# Side-chain replacements in a minibinder against a DUF4878 domain-containing protein

The target is a bacterial DUF4878 domain-containing protein.

Target sequence: MAELKEAADRFAKDLMAQNIAGLMLAFTPAGMMKAMAMQGQMAAAGPQPPPTGYEVTVDGEDSALVVLKNSNGEAKISTKWMLDPATSTWKVDDIQVQAEPQG

Starting binder sequence: SSPRDIAELKRLFRELMRLFDEYARKLDREEEEAKRVSEAAETYVRKAKIMAEYFKFLFKKKLRQDLEAGEYKQAVKDTRQLVEKKRIKIAA

Computed backbone of the complex, before any changes:
């Protein structure tokens, strides 16, 4: 039985490595719709340097904060998860980037 | 570069594209079944179809980037891994 922290760590590593095979299996369809929307929002900020690190904090029974870091700063990504009954694996069911406070 | 890696990649990529087509047809059938069950079931399958197409696009983009960078062994590894995972997904 995999713990949520392990699933979120693997997710963060797959994001950093652009591991498409891992990412393909990491989402529910609903979560993927949200991830596509999030990607559009982040792309509006322009090109970013490659990620240099990550942190994962489990902050609920089914939620984790994924922080991705690069030389420009960091992005805080809120994730909600569900345990997929077909595979007994955690899948991202909701995801969004946290808004930065105005100056 | 490695001619064996390139030949292997071409074979794996052809198989992967075939599996993506097979999965798309499976989802079309599941969507028809879901229409008889509920609006929520139909919506779930429709989102799964979008997801499948998006990952196919992402994989092709990443593969092109790897080939342009000369990362042939990584491309072979990733394509083989995705073929295996897609076969499992279709069998489920």

All structures and outcomes described here are model predictions, and none has been checked by experiment.

## 1. Leu82 to Met

With the starting design as the baseline, replacing Leu82 with Met in binder helix 3 is predicted to be very harmful. Leu82 rests against target Ala21 and Met24, whereas the candidate cannot be placed reliably on the target. Both side chains are hydrophobic, so the change from a branched shape to a longer, more flexible one may be poorly tolerated in this background.

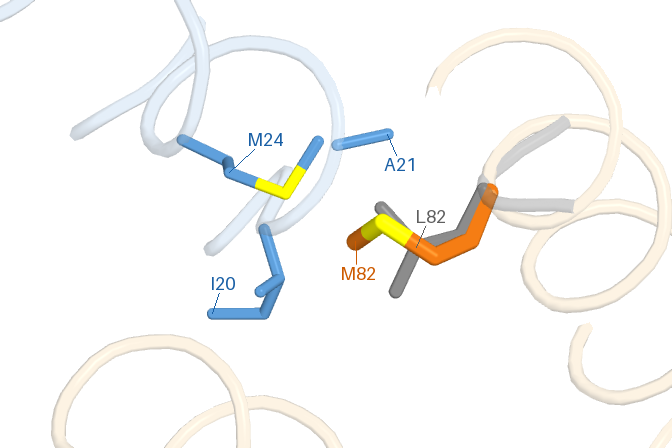
Leu82 to Met, overlaid on the baseline pose, with the old side chain in gray, the new one in orange and target Ile20, Ala21 and Met24 in blue. Only one of the repeated predictions is pictured each time, with dashes for its possible hydrogen bonds; the text counts only contacts that most of the models share.

## 2. Lys47 to Tyr and Lys85 to Gly

This candidate combines Lys47 to Tyr in helix 2 with Lys85 to Gly in helix 3 and is predicted to bind far worse. In the baseline, Lys47 lies against target Pro29 and Met33, and Lys85 against target Ala21 and Leu25. The new complex has no dependable arrangement. Tyrosine adds a rigid ring, while glycine removes a side chain and tends to destabilize helices, but their effects cannot be separated here.

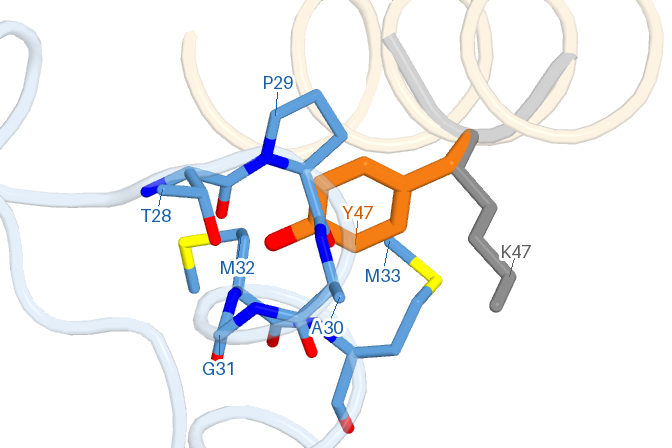
Lys47 to Tyr, overlaid on the baseline pose, with target residues Thr28 through Met33.

## 3. Tyr44 to Glu and Leu82 to Met

The calculation strongly disfavors Tyr44 to Glu in helix 2 together with Leu82 to Met in helix 3. Tyr44 originally covers target Pro29 and Leu82 meets target Ala21 and Met24, but the candidate's position is uncertain. Met82 alone already causes a large loss, so this pair says little about exchanging the ring at position 44 for a charge.

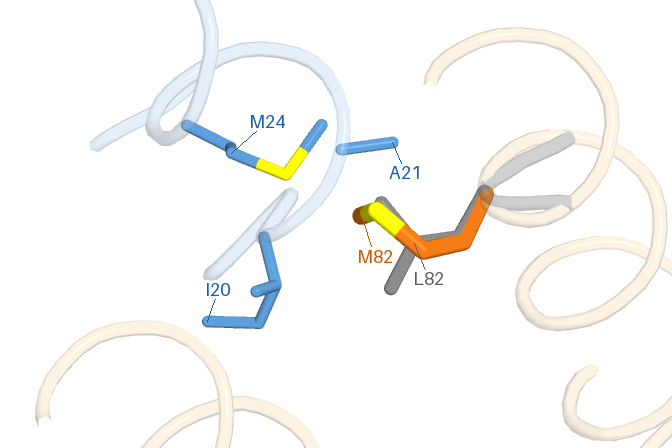
Leu82 to Met, overlaid on the baseline pose, beside target Ile20, Ala21 and Met24.

## 4. Lys60 to Leu

Lys60 to Leu, in helix 2, is far inferior by the score. Lys60 has no consistent contact with the target, yet the model loses confidence in the complex once it is replaced. The contacts do not explain this result, although an indirect effect on the binder's fold is possible.

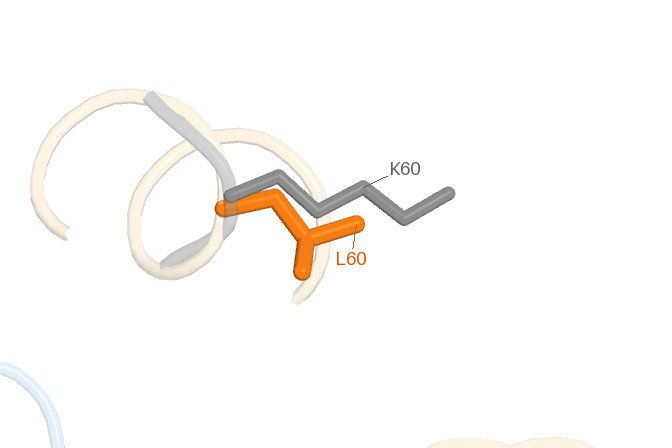
Lys60 to Leu, overlaid on the baseline pose, with no target residue near enough to be drawn.

## 5. Phe59 to Val

Changing Phe59 to Val in helix 2 is predicted to make binding much worse. The phenylalanine ring reaches target Ile20, and with valine no reliable binding mode emerges. Valine is also hydrophobic, but it is shorter and less suited to a helix, and either property could contribute.

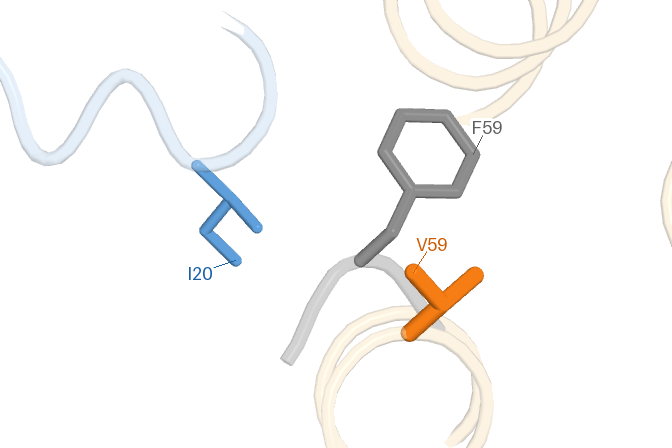
Phe59 to Val, shown with target Ile20.

## 6. Lys47 to Ala

The replacement of Lys47 with Ala in helix 2 is strongly disfavored by the calculation. Lysine spans target Pro29 and Met33, while the alanine candidate has no well-defined placement. A long, flexible side chain can lay its carbons on such nonpolar residues and leave its charged end in water, a role that a methyl group probably cannot fill.

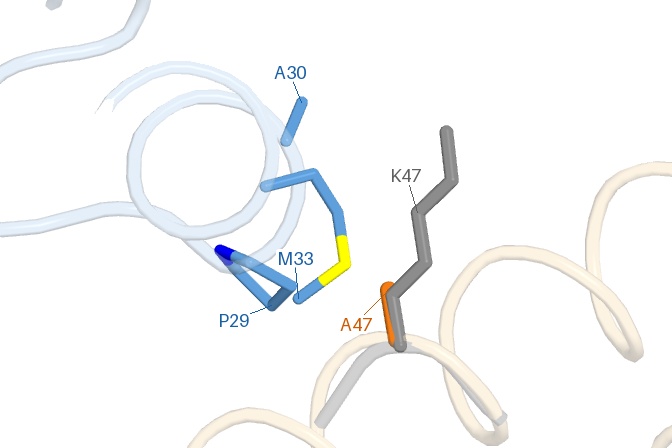
Lys47 to Ala, overlaid on the baseline pose, with target Pro29, Ala30 and Met33.

## 7. Leu82 to Glu

A candidate carrying Leu82 to Glu in helix 3 is predicted to bind far worse. Leucine offers a nonpolar surface to target Ala21 and Met24, and the model cannot settle on a complex with glutamate there. A likely reason is the cost of drawing a carboxylate out of water onto a hydrophobic patch.

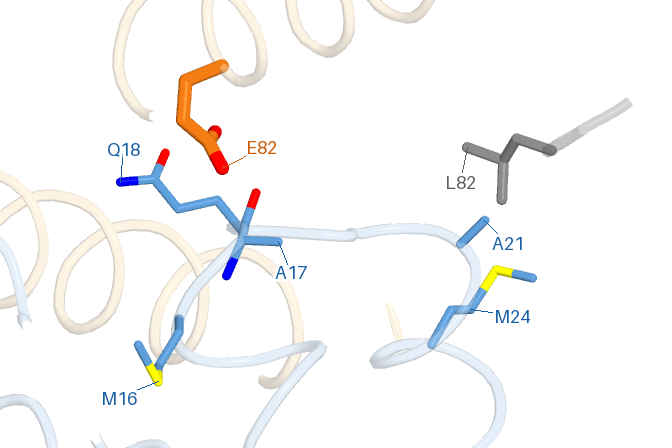
Leu82 to Glu, overlaid on the baseline pose, with target Met16, Ala17, Gln18, Ala21 and Met24.

## 8. Met51 to Ser

Met51 to Ser, in helix 2, is predicted to be highly harmful. Met51 fits against Phe27 in a target loop and Met32 in the helix that follows. With serine, the binder's position becomes uncertain. A small polar side chain would presumably leave this central hydrophobic surface uncovered.

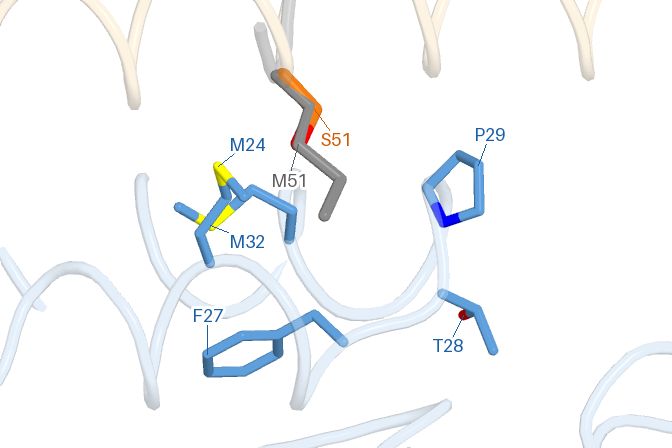
Met51 to Ser, shown with target Met24, Phe27, Thr28, Pro29 and Met32.

## 9. Tyr54 to Thr

By the score, Tyr54 to Thr in helix 2 is greatly inferior to the baseline. The tyrosine lies across target Met32 and Met36, and the threonine candidate yields no trustworthy complex. Aromatic rings pair well with methionine, and the short, branched threonine probably cannot bridge these residues.

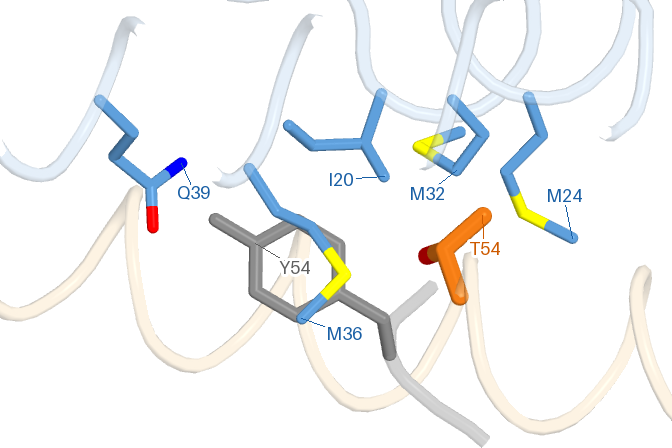
Tyr54 to Thr, shown with target Ile20, Met24, Met32, Met36 and Gln39.

## 10. Ala48 to Leu and Ile50 to Phe

Together, Ala48 to Leu and Ile50 to Phe in helix 2 are heavily disfavored by the calculation. Ala48 sits against target Pro29 and Ile50 against target Met33 and Met36, but the candidate cannot be positioned with confidence. Both replacements add bulk and may crowd the interface, though this comparison does not show which is responsible.

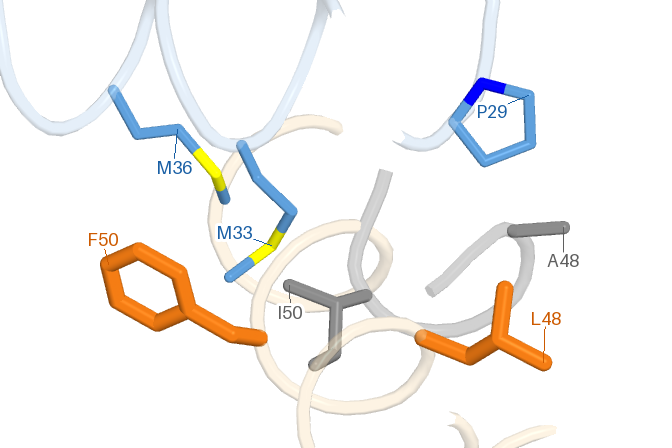
Ile50 to Phe and Ala48 to Leu, shown with target Pro29, Met33 and Met36.

## 11. Lys47 to Phe

With Lys47 changed to Phe in helix 2, the design is predicted to bind much worse. The lysine's contacts with target Pro29 and Met33 give way to an unresolved complex. Taken with the alanine result, this suggests that nonpolar character is not enough at position 47, where flexibility or a water-compatible tip may also matter.

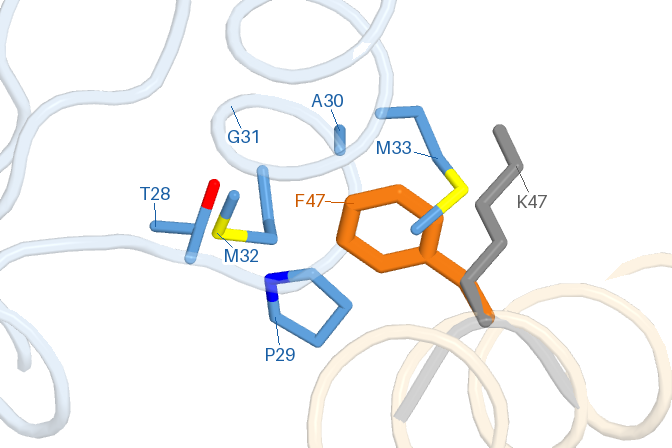
Lys47 to Phe, overlaid on the baseline pose, with target residues Thr28 through Met33.

## 12. Lys86 to Leu

With Lys86 changed to Leu in helix 3, the design is predicted to bind better. Both side chains contact target Met24, so the gain plausibly comes from giving that methionine an uncharged, fully hydrophobic partner. Elsewhere, binder Gln81 loses its contact with target Ala21. Leu86 is carried forward, and this candidate becomes the baseline.

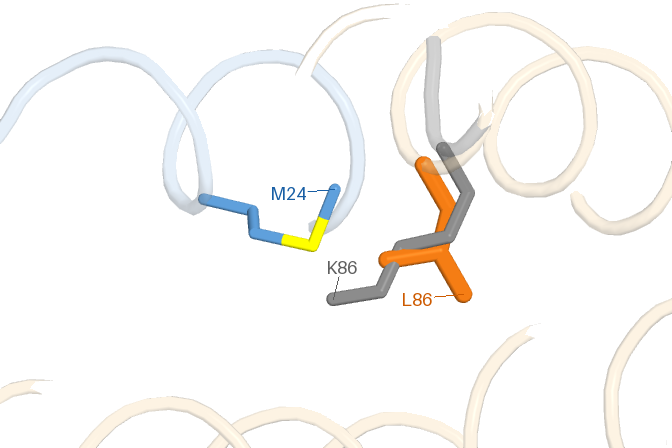
Lys86 to Leu, shown with target Met24.

## 13. Tyr54 to Leu

On the new baseline, Tyr54 to Leu in helix 2 is predicted to be very harmful. Without the ring that covers target Met32 and Met36, the model again finds no dependable placement. Unlike threonine, leucine is fully nonpolar and favors helices, so the result points to a need for the reach or flat aromatic face of tyrosine.

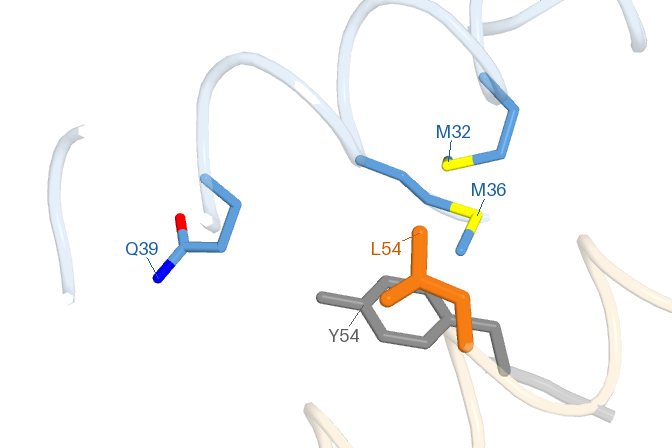
Tyr54 to Leu, shown with target Met32, Met36 and Gln39.

## 14. Ile50 to Phe

Ile50 to Phe, now the sole replacement, is far inferior by the score. From helix 2, isoleucine touches both Met33 and Met36 of the target, whereas phenylalanine retains only Met33. The larger ring thus appears to fit this methionine pair less well than a compact, branched side chain does.

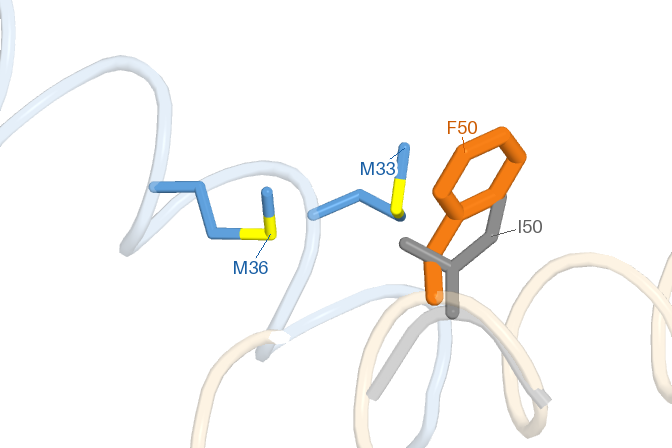
Ile50 to Phe, shown with target Met33 and Met36.

## 15. Tyr44 to Arg and Ala48 to Lys

Pairing Tyr44 to Arg with Ala48 to Lys, a turn apart in helix 2, gives a candidate predicted to bind far worse. Both original residues sit against target Pro29, which the new ones only graze. Binder Lys89 also loses a contact it makes with target Leu25 in the baseline. Long, positively charged side chains seem a poor cover for the proline ring from these positions, although neither replacement is examined alone.

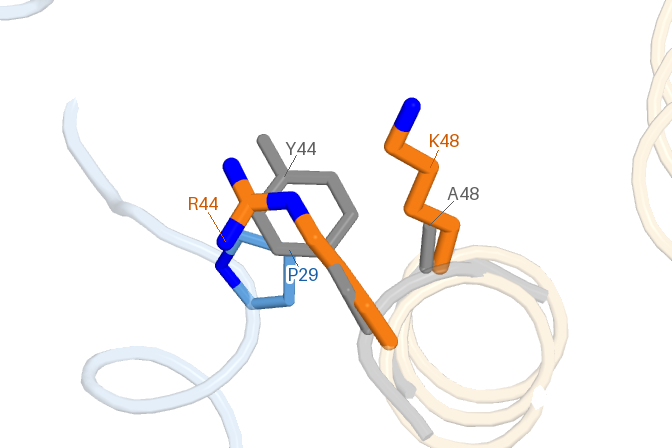
Tyr44 to Arg and Ala48 to Lys, shown with target Pro29.

## 16. Lys47 to Glu

The replacement of Lys47 with Glu in helix 2 is favored by the calculation. Glutamate keeps the same target partners, Pro29 and Met33. Like lysine, and unlike the alanine and aromatic residues tried on the starting design, it has a flexible stem and a charged tip, which may be why it fits. The contacts do not explain the advantage of reversing the charge, since no salt bridge to the target appears. The baseline now carries Glu47 and Leu86.

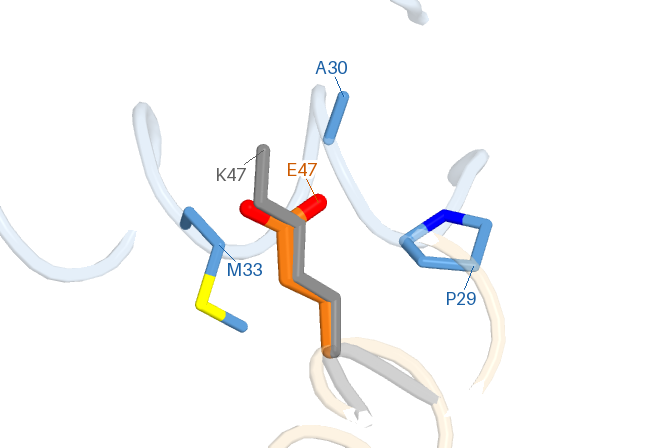
Lys47 to Glu, shown with target Pro29, Ala30 and Met33.

## 17. Leu82 to Met and Lys85 to Ala

This candidate combines Leu82 to Met with Lys85 to Ala in helix 3 and is superior by the score. Met82 keeps the leucine's contacts with target Ala21 and Met24 and also reaches Ile20. Ala85 meets target Ala21 and Leu25, whereas Lys85 in this baseline meets only Leu25. Elsewhere, binder Met51 regains target Phe27 and binder Ile88 gains target Leu25, while binder Phe59 loses its close contact with target Ile20.

Met82 alone is strongly disfavored in the starting design, so its effect seems to depend on context. The smaller Ala85 may let the helix settle closer, but Glu47 and Leu86 are also present now, and neither new replacement can be credited separately. Both join the baseline.

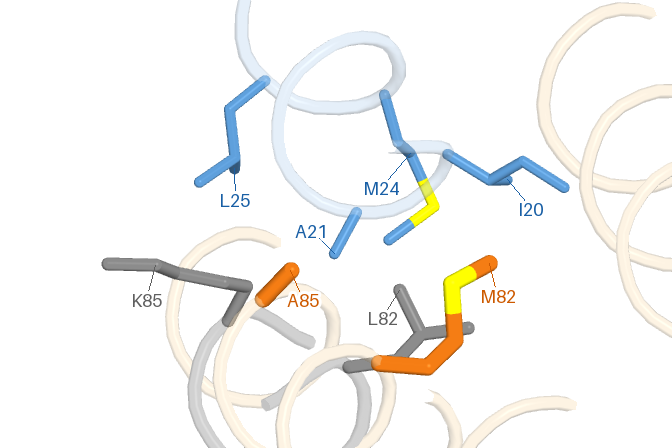
Leu82 to Met and Lys85 to Ala, shown with target Ile20, Ala21, Met24 and Leu25.

## 18. Phe59 to Asn

Phe59 to Asn, in helix 2, is predicted to be harmful. Either side chain only brushes target Ile20, and binder Leu58 gains a contact with that residue, so the contacts do not account for the loss. As with valine, reduced hydrophobic bulk or a weaker preference for helices could affect the binder's own structure. Phe59 is retained.

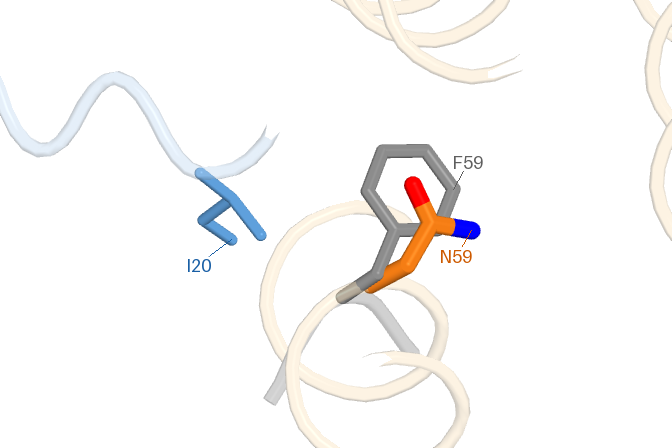
Phe59 to Asn, shown with target Ile20.

## Final design and target preferences

The best design overall is candidate 17, which carries Lys47 to Glu, Leu82 to Met, Lys85 to Ala and Lys86 to Leu. It is predicted to bind far better than the starting design, and its interface is modelled with confidence.

Final binder sequence: SSPRDIAELKRLFRELMRLFDEYARKLDREEEEAKRVSEAAETYVREAKIMAEYFKFLFKKKLRQDLEAGEYKQAVKDTRQMVEALRIKIAA

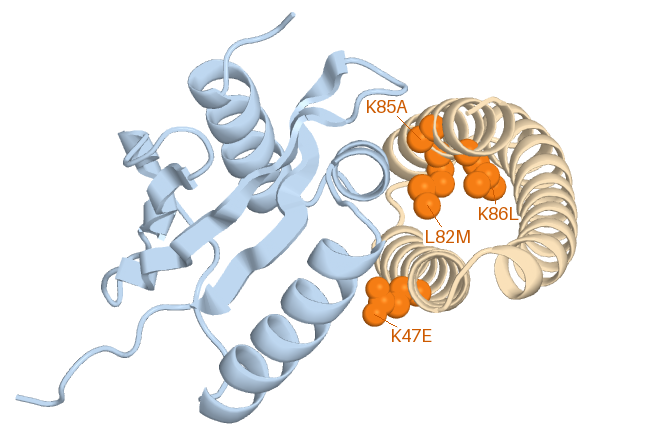
The final complex, with the target in pale blue, the binder in pale orange and the side chains that differ from the start as orange spheres.

The predictions favor a binder that covers a largely nonpolar, methionine-rich surface with closely fitting side chains. On binder helix 2, Tyr44 and the small Ala48 cover target Pro29, while position 47 suits a flexible, charged residue, with glutamate the best of those tried. The branched Ile50, hydrophobic Met51 and aromatic Tyr54 together engage target Phe27, Met32, Met33 and Met36. Binder Phe55 and Lys62, neither of which is varied, extend the interface toward target Met24, Ile20 and Gln18.

On binder helix 3, the calculation favors nonpolar residues facing target Ile20, Ala21, Met24 and Leu25: leucine at 86, and methionine at 82 when accompanied by alanine at 85. Binder Ile88 and Lys89 add contacts with target Leu25.

The predictions argue against smaller side chains at binder positions 51, 54 and 59, phenylalanine at 47 or 50, alanine at 47, glutamate at 82, and paired positive charges at 44 and 48. Added hydrophobicity is favored only where its shape fits, and even away from the target, as with leucine at position 60, it can be strongly disfavored.